The target is a GRAM domain-containing protein, and its binder is a helical minibinder of 74 residues.

Target sequence: MQDATLKSITATVQNGVAKADGKFWITETDIHFAPYNKDYGLGPLKIERSSISKVEKCLGKGAGILPITSDAIEVSLLDGSTFQFIVSNPNELVVLLSK

Starting binder sequence: NPGLAGMARLVDQTIAALLAGDPNKAERYAKKFERKIKSTDMPPDAATMYNYWLKYLKRLVRLLKRIQKALGLQ

In silico complex, binder last:
């Protein structure tokens, strides 16, 4: 059974006005996010990499409105759902996750 | 690292205060964010990310204070 971690970083998931800081890691088969405080209701997340239709850069926003960083990614799934993560290395993650 | 819980909330509180036109309140939240960065052991990537946000927030607070002074709102 294989589940080797390829990349592990700190990230902030954002969903509208809500954010949670947490651990973000990638394996061969999945993206994982574990919020440091589960009470926020923004995880844990497990996203099958085979379900991804597109990964692209997006904006990290303060209070859901004000762009505060361009260091974020949006992961779009085949079912139409999306997830946004503020990360320090967005270009690297777009390359890694677009394979 | 549960010590990093709430970092993003402090950023959102700072921005919300700026959007409400209250740079003194925003400054208080930004200082709380700064103190949490300094008091929490964290990986280098987290430190890079949070310090970048802090620098940006401090610039926004200073900018809003200058705008309000120039417009006679203080």
């Amino acid at each position: 059974m294989q589940d080797a971690t390829l990349k592990s970083i700190t990230a902030t998931v954002q969903n509208g006005v809500a954010k949670a800081d947490g651990k973000f890691w990638i394996t061969e088969t999945d993206i994982h996010f574990a919020p440091y405080n589960k009470d926020y209701g923004l995880g844990p997340l497990k996203i099958e990499r085979s379900s991804i239709s597109k990964v692209e850069k997006c904006l990290g926003k303060g209070a859901g409105i004000l762009p505060i960083t361009s260091d974020a990614i949006e992961v779009s799934l085949l079912d139409g759902s999306t997830f946004q993560f503020i990360v320090s290395n967005p270009n690297e993650l777009v390359v890694l996750l677009s394979k | 690292n549960p010590g990093l819980a709430g970092m993003a909330r402090l950023v959102d509180q700072t921005i919300a205060a700026l959007l409400a036109g209250d740079p003194n309140k925003a400054e208080r939240y930004a200082k709380k964010f700064e103190r949490k960065i300094k008091s929490t052991d964290m990986p280098p990537d987290a430190a890079t990310m949070y310090n970048y946000w802090l620098k940006y927030l401090k610039r926004l607070v200073r900018l809003l204070k200058r705008i309000q002074k120039a417009l006679g709102l203080q």

The site spans both strands and loops of the target. The strands supply Ile9 to Thr12, Lys19 to Asp21, Lys61, Gly62, Ile86 and a largely hydrophobic stretch from Ile65 to Thr69. The loops add residues such as Tyr36, Ala63, Asp71, Val87 and Ser88. The binder meets this surface with helices 1 and 3.

All structures and binding changes described here come from computation, and none has been observed experimentally. Each step mutates the binder and compares the variant with the template, the best design up to that point.

## Step 1: Ala5Gln

Ala5, in helix 1, rests against the target's Tyr36. With glutamine in its place, predicted affinity decreases. Gln5 lies against target Asn37 instead, while binder Asn1 loses target Tyr36 and binder Asp12 stops packing against target Ala63. The longer side chain probably fits poorly beside the ring and unsettles the start of the helix.

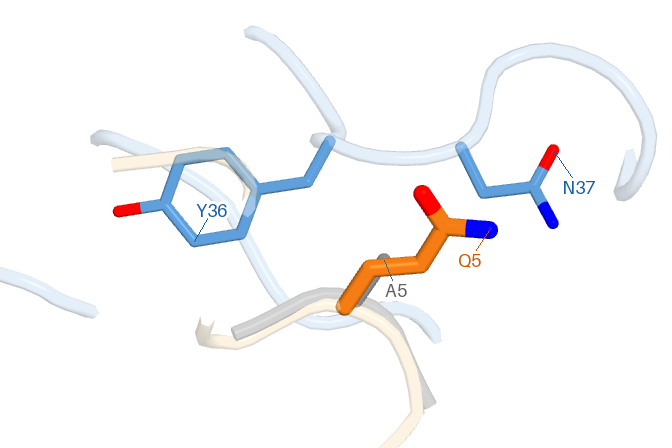
Ala5Gln beside target Tyr36 and Asn37, with the old side chain in gray, the new one in orange and target residues in blue. In every panel, a dashed line is a polar contact in that particular model; the text follows the consensus of the predictions, so the two can differ.

## Step 2: Ala8Tyr

One turn along, Ala8 touches target Lys19 and forms a backbone hydrogen bond to target Asp21. Tyrosine here is strongly disfavored by the calculation. The variant has no reliable bound structure, but a plausible reading is that the helix runs too close to the strand to admit an aromatic ring.

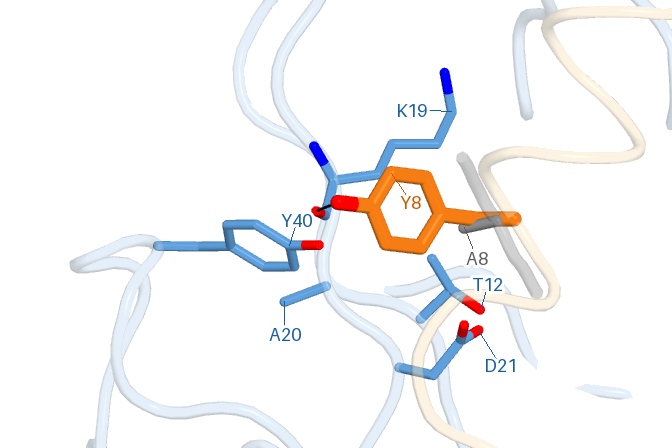
Ala8Tyr with target Thr12, Lys19, Ala20, Asp21 and Tyr40.

## Step 3: Val11Ile

Val11 of helix 1 only grazes target Ile68, and isoleucine adds one carbon to it. The mutation is predicted to destabilize the complex. The variant's placement is uncertain, and the contacts do not explain the loss.

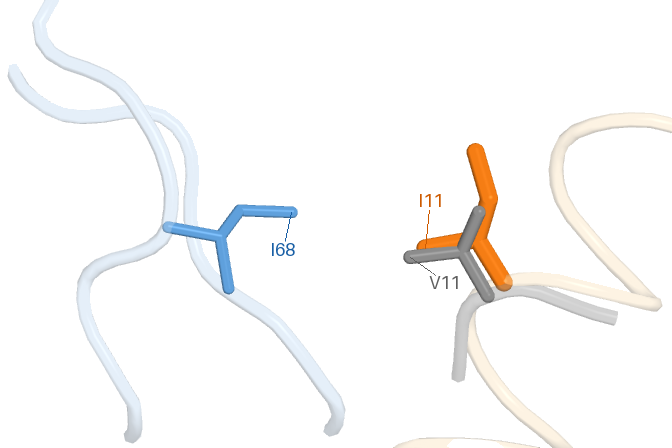
Val11Ile next to target Ile68.

## Step 4: Ala5Leu + Ala8Val + Met49His

Ala5 contacts target Tyr36, and Ala8 meets target Lys19 and Asp21. Met49, in helix 3, lies across target Thr10, Ile86 and Val87. Changing all three lowers predicted affinity, and no dependable binding geometry emerges. Crowding at the two alanine positions could be responsible, as could a polar ring replacing the flexible, nonpolar methionine. The effects cannot be separated.

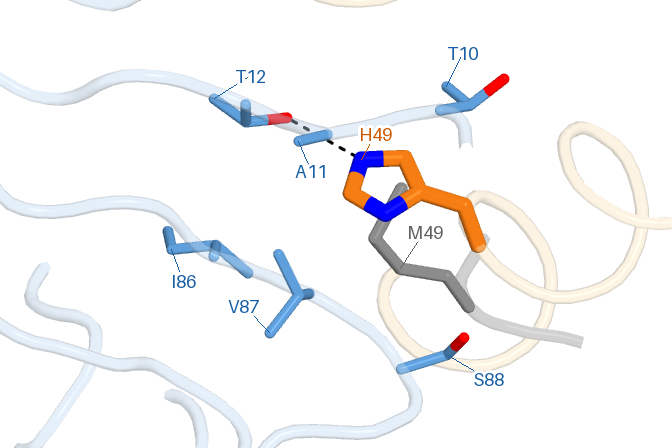
Met49His among target Thr10 to Thr12 and Ile86 to Ser88.

## Step 5: Asn1Phe

Asn1 sits in the loop before helix 1, against target Tyr36. Phenylalanine leaves predicted affinity essentially unchanged, so the template keeps asparagine. Phe1 touches the same tyrosine. A chain end is often mobile, which may be why pairing two aromatic rings earns nothing here.

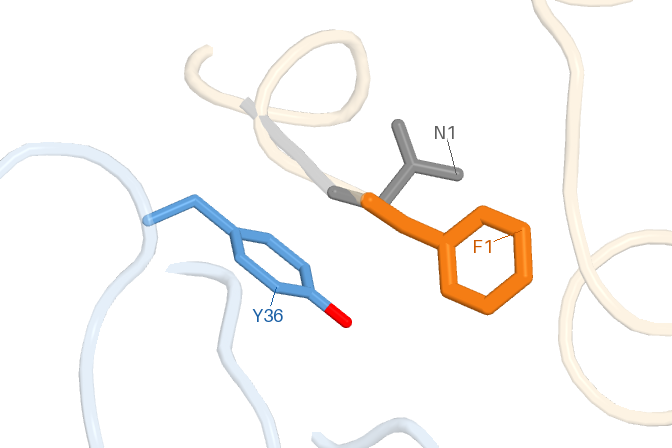
Asn1Phe beside target Tyr36.

## Step 6: Ala5Met + Leu19Tyr + Met49Gln

In helix 1, Ala5 leans on target Tyr36 and Leu19 on target Ile65, while Met49 of helix 3 covers target Thr10, Ile86 and Val87. The calculation heavily disfavors this combination and cannot place it with confidence. Two hydrophobic contacts receive more polar side chains and position 5 grows, and any of these changes might contribute.

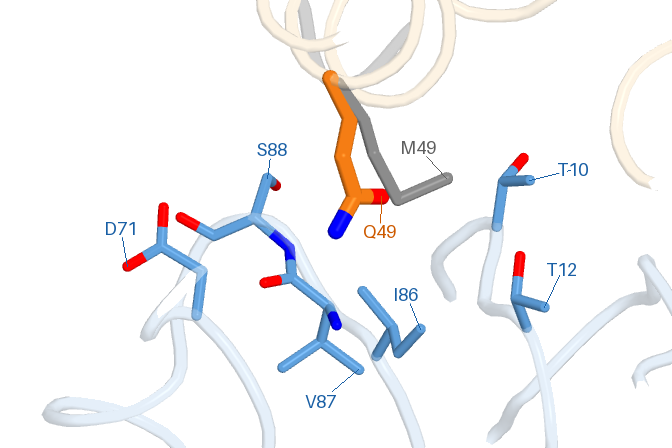
Met49Gln, overlaid on the template's pose, with target Thr10, Thr12, Asp71 and Ile86 to Ser88.

## Step 7: Asn1Leu + Arg9Lys + Asp12Ser

Asn1 contacts target Tyr36, and Arg9 of helix 1 just brushes target Tyr40. Asp12 packs against target Lys19 and Ala63, forming a salt bridge with the first and a hydrogen bond to the backbone of the second. Predicted affinity decreases, and the new contacts are uncertain. Serine cannot keep the salt bridge, making it the likeliest cause, though it is not tested alone.

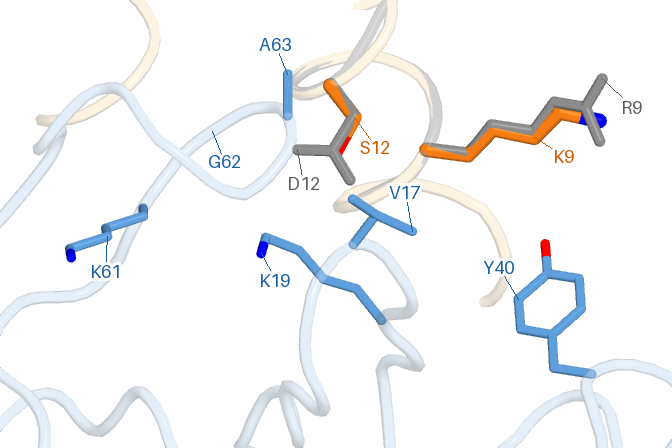
Asp12Ser and Arg9Lys with target Val17, Lys19, Tyr40 and Lys61 to Ala63.

## Step 8: Asp45Asn

Asp45, in helix 3, touches target Ile9 and hydrogen-bonds to the backbone of target Thr10. Converting its acid to an amide is predicted to destabilize the complex greatly. No trustworthy pose results. Since the size hardly changes, the site may depend on the charged carboxylate, a stronger hydrogen-bond acceptor than the amide.

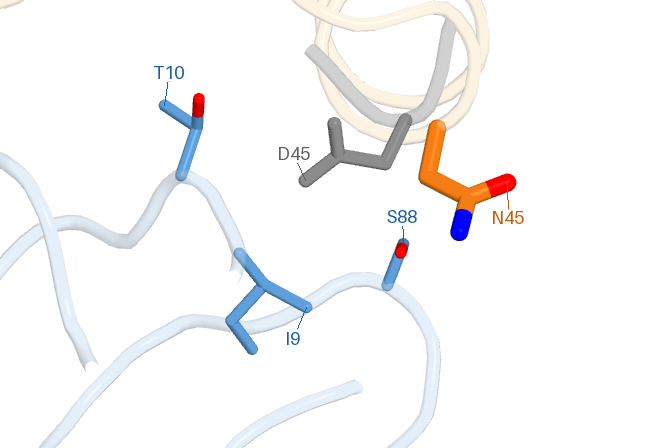
Asp45Asn, overlaid on the template's pose, with target Ile9, Thr10 and Ser88.

## Step 9: Trp53Thr

Trp53 of helix 3 lays its large ring on target Thr12 and Ile86. The calculation is about indifferent to threonine here, and the template stays. Thr53 scarcely reaches target Ile68, but binder Thr48 gains target Ser88, and binder Met49 gains target Ala11 and Ser88. Closer packing nearby may make up for the missing ring.

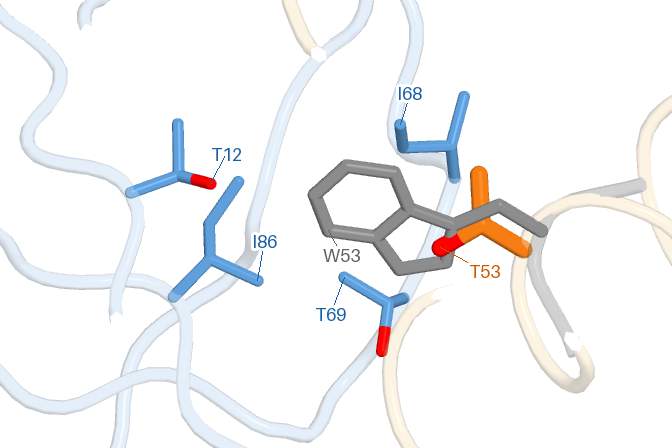
Trp53Thr with target Thr12, Ile68, Thr69 and Ile86.

## Step 10: Ala46Ser

Ala46, also in helix 3, sets its methyl group against target Thr10. With serine, predicted affinity decreases sharply, and the binding mode is unresolved. The spot may be too tight for an added hydroxyl, or may bury it without a partner.

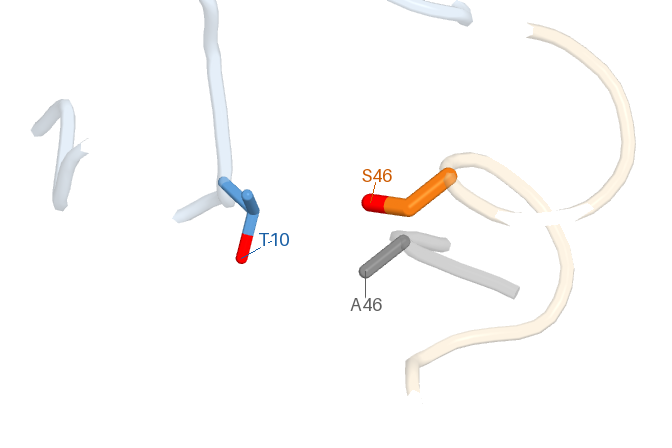
Ala46Ser beside target Thr10.

## Step 11: Ala5Ser

The same substitution now falls on Ala5, which packs against target Tyr36. Predicted affinity holds about level, and alanine remains in the template. Ser5 keeps the tyrosine contact that glutamine lost, suggesting that small size matters more here than polarity.

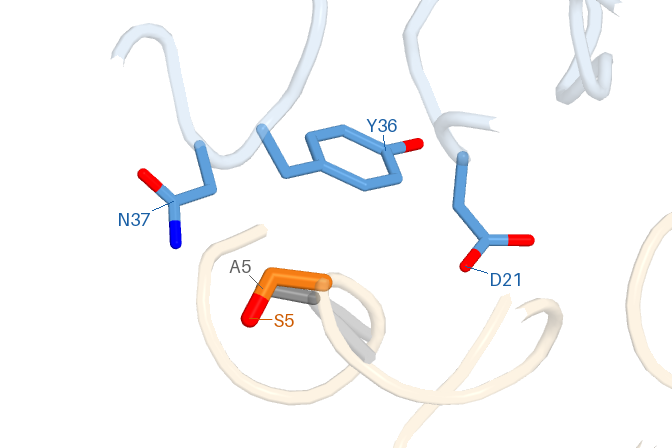
Ala5Ser with target Asp21, Tyr36 and Asn37.

## Step 12: Leu60Tyr

Leu60, farther along helix 3, makes only glancing contact with target Leu66. Tyrosine brings a large increase in predicted affinity, and this variant becomes the template.

Tyr60 packs against target Leu66 and Pro67 and hydrogen-bonds to the proline's backbone. Binder Val11, Tyr52 and Trp53 gain contacts with target Ile68, Asp71 and Thr69, respectively. Binder Tyr56 gives up its own bond to that proline, and binder Asp12 loses its packing on target Lys19 and Ala63. Tyrosine probably suits position 60 because its ring covers hydrophobic side chains while its hydroxyl reaches a backbone carbonyl.

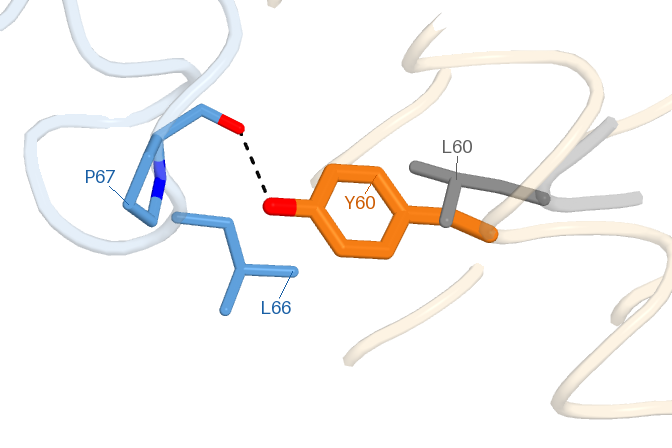
Leu60Tyr with target Leu66 and Pro67.

## Step 13: Ala8Ser + Ile15Ala + Tyr56Thr

Ala8 meets target Lys19 and Asp21, and Ile15, in the same helix, contacts target Gly62, Ala63, Leu66 and Ile68. Tyr56 of helix 3 lies along target Pro67, Ile68 and Thr69. The set is favored by the calculation, and all three mutations enter the template.

Ser8 keeps the alanine's contacts and adds a hydrogen bond to target Asp21. Ala15 retains target Gly62 and Leu66, while Thr56 touches target Ile68 and bonds to its backbone. Binder Asp12, Leu18 and Leu57 gain packing on target Lys19, Leu66 and Ile68, respectively, whereas binder Val11, Tyr52 and Tyr60 lose it on target Ile68, Asp71 and Pro67. New hydrogen bonds and reduced bulk may seat the helices better, but no single mutation can take the credit.

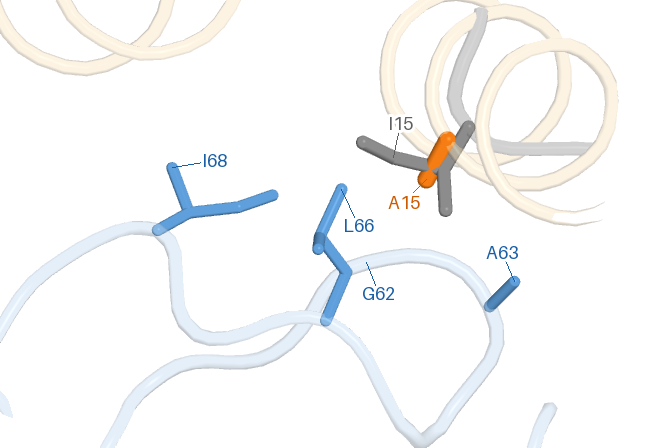
Ile15Ala with target Gly62, Ala63, Leu66 and Ile68.

## Step 14: Trp53Gln

In this template, Trp53 contacts target Thr12, Ile68, Thr69 and Ile86. Glutamine is predicted to stabilize the complex and is carried forward.

Gln53 keeps target Ile68 and Thr69. Binder Thr48 gains target Ser88, binder Met49 gains target Ala11 and Ser88, and binder Leu57 loses target Ile68. Threonine produced the same gains in step 9 without a net benefit. Perhaps glutamine frees similar space while remaining long enough to pack, although the two were tried on different templates.

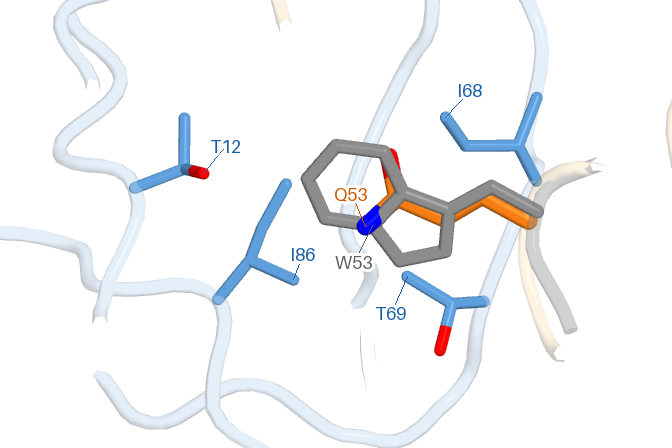
Trp53Gln with target Thr12, Ile68, Thr69 and Ile86.

## Step 15: Leu18Phe

Leu18 of helix 1 now rests on target Leu66. Phenylalanine makes no appreciable difference to predicted affinity and is not kept. It touches the same leucine, so either hydrophobic side chain seems sufficient.

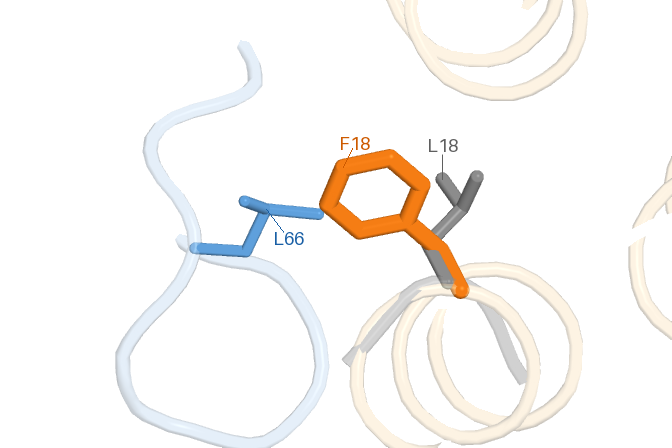
Leu18Phe beside target Leu66.

## Step 16: Met7Leu

Met7, in helix 1, hydrogen-bonds through its backbone to target Asp21. Leucine is neither favored nor disfavored by the calculation, and methionine stays. The bond persists, as expected for an interaction that does not use the side chain.

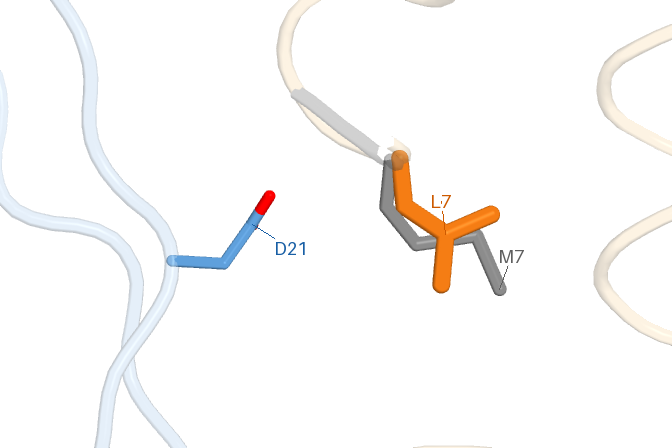
Met7Leu near target Asp21.

## Step 17: Tyr50Arg

From helix 3, Tyr50 both touches target Asp21 and hydrogen-bonds to it. Predicted affinity decreases with arginine. Arg50 forms a salt bridge with that aspartate and a hydrogen bond to target Thr12, but binder Asp45 loses target Ile9, and binder Met49 loses target Thr10 and Ser88. The new charge pair apparently fails to repay the disturbed packing along the helix.

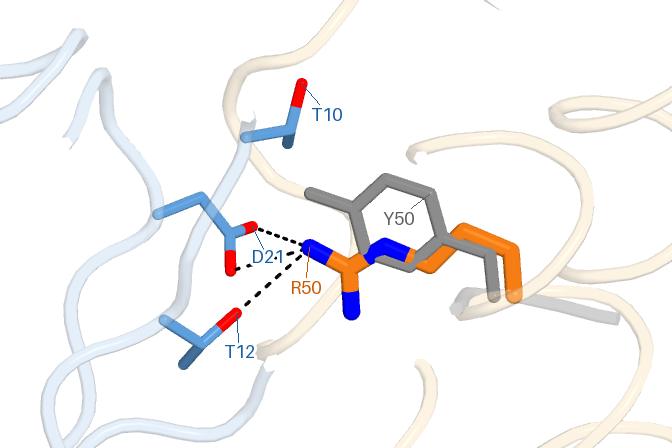
Tyr50Arg with target Thr10, Thr12 and Asp21.

## Step 18: Asp12Leu + Asp45Gln + Gln53Tyr

Asp12 holds target Lys19 by a salt bridge and target Ala63 by a hydrogen bond to its backbone. Asp45 engages target Ile9 and Thr10, and Gln53 packs against target Ile68 and Thr69. Together, the mutations are predicted to destabilize the complex severely.

Leu12 keeps only packing on target Ala63. Gln45 preserves the aspartate's contacts and adds packing and a hydrogen bond with target Ser88. Tyr53 bonds to target Thr12 and touches target Ile68 and Ile86. Meanwhile, binder Thr48 and Met49 lose target Ser88, and the methionine also loses target Val87. Removing two carboxylates and restoring bulk at position 53 could each contribute.

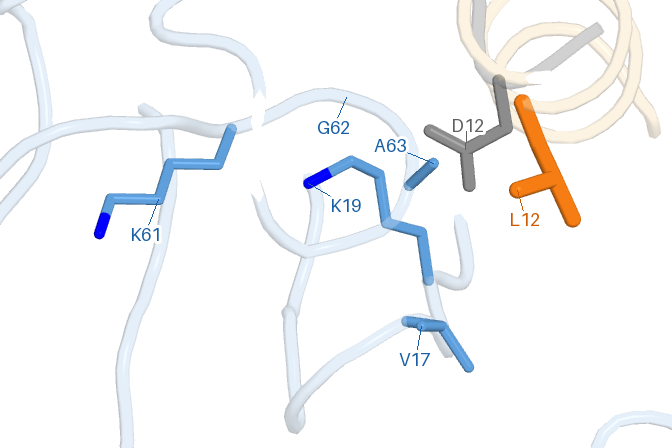
Asp12Leu with target Val17, Lys19 and Lys61 to Ala63.

## What the target wants

The best design is the template from step 14, which carries Ala8Ser + Ile15Ala + Trp53Gln + Tyr56Thr + Leu60Tyr. Its predicted affinity is far higher than that of the starting binder, and its interface is modelled with confidence.

Final binder sequence: NPGLAGMSRLVDQTAAALLAGDPNKAERYAKKFERKIKSTDMPPDAATMYNYQLKTLKRYVRLLKRIQKALGLQ

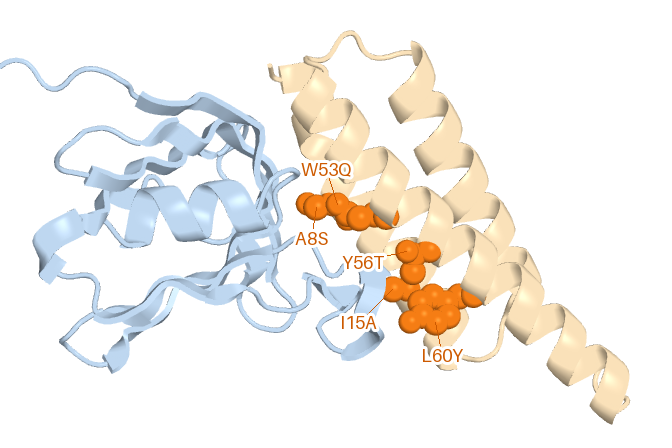
The final complex, with the target in pale blue, the binder in pale orange and side chains that differ from the start as orange spheres.

On helix 1, the predictions favor small residues at position 5, facing target Tyr36, and position 8, where serine can bond to target Asp21. They also favor keeping Asp12 opposite target Lys19, although it was only ever changed alongside other residues. Hydrophobic side chains at positions 18 and 19 cover target Leu66 and Ile65.

On helix 3, they favor Asp45 and Ala46 against target Thr10, Tyr50 at target Asp21 and, on less direct evidence, nonpolar Met49 over target Ile86 and Val87. The clearest single gain is Tyr60, which combines packing with a hydrogen bond to the backbone of target Pro67. Glutamine is preferred to tryptophan at position 53, and the smaller Ala15 and Thr56 are favored as a set with Ser8.

The calculations argue against bulk at binder positions 5 and 8, isoleucine at 11, loss of the carboxylate at 45, a hydroxyl at 46 and arginine at 50. Overall, they favor compact side chains where the helices approach the target closely, with polar groups placed to meet its backbone and charged residues.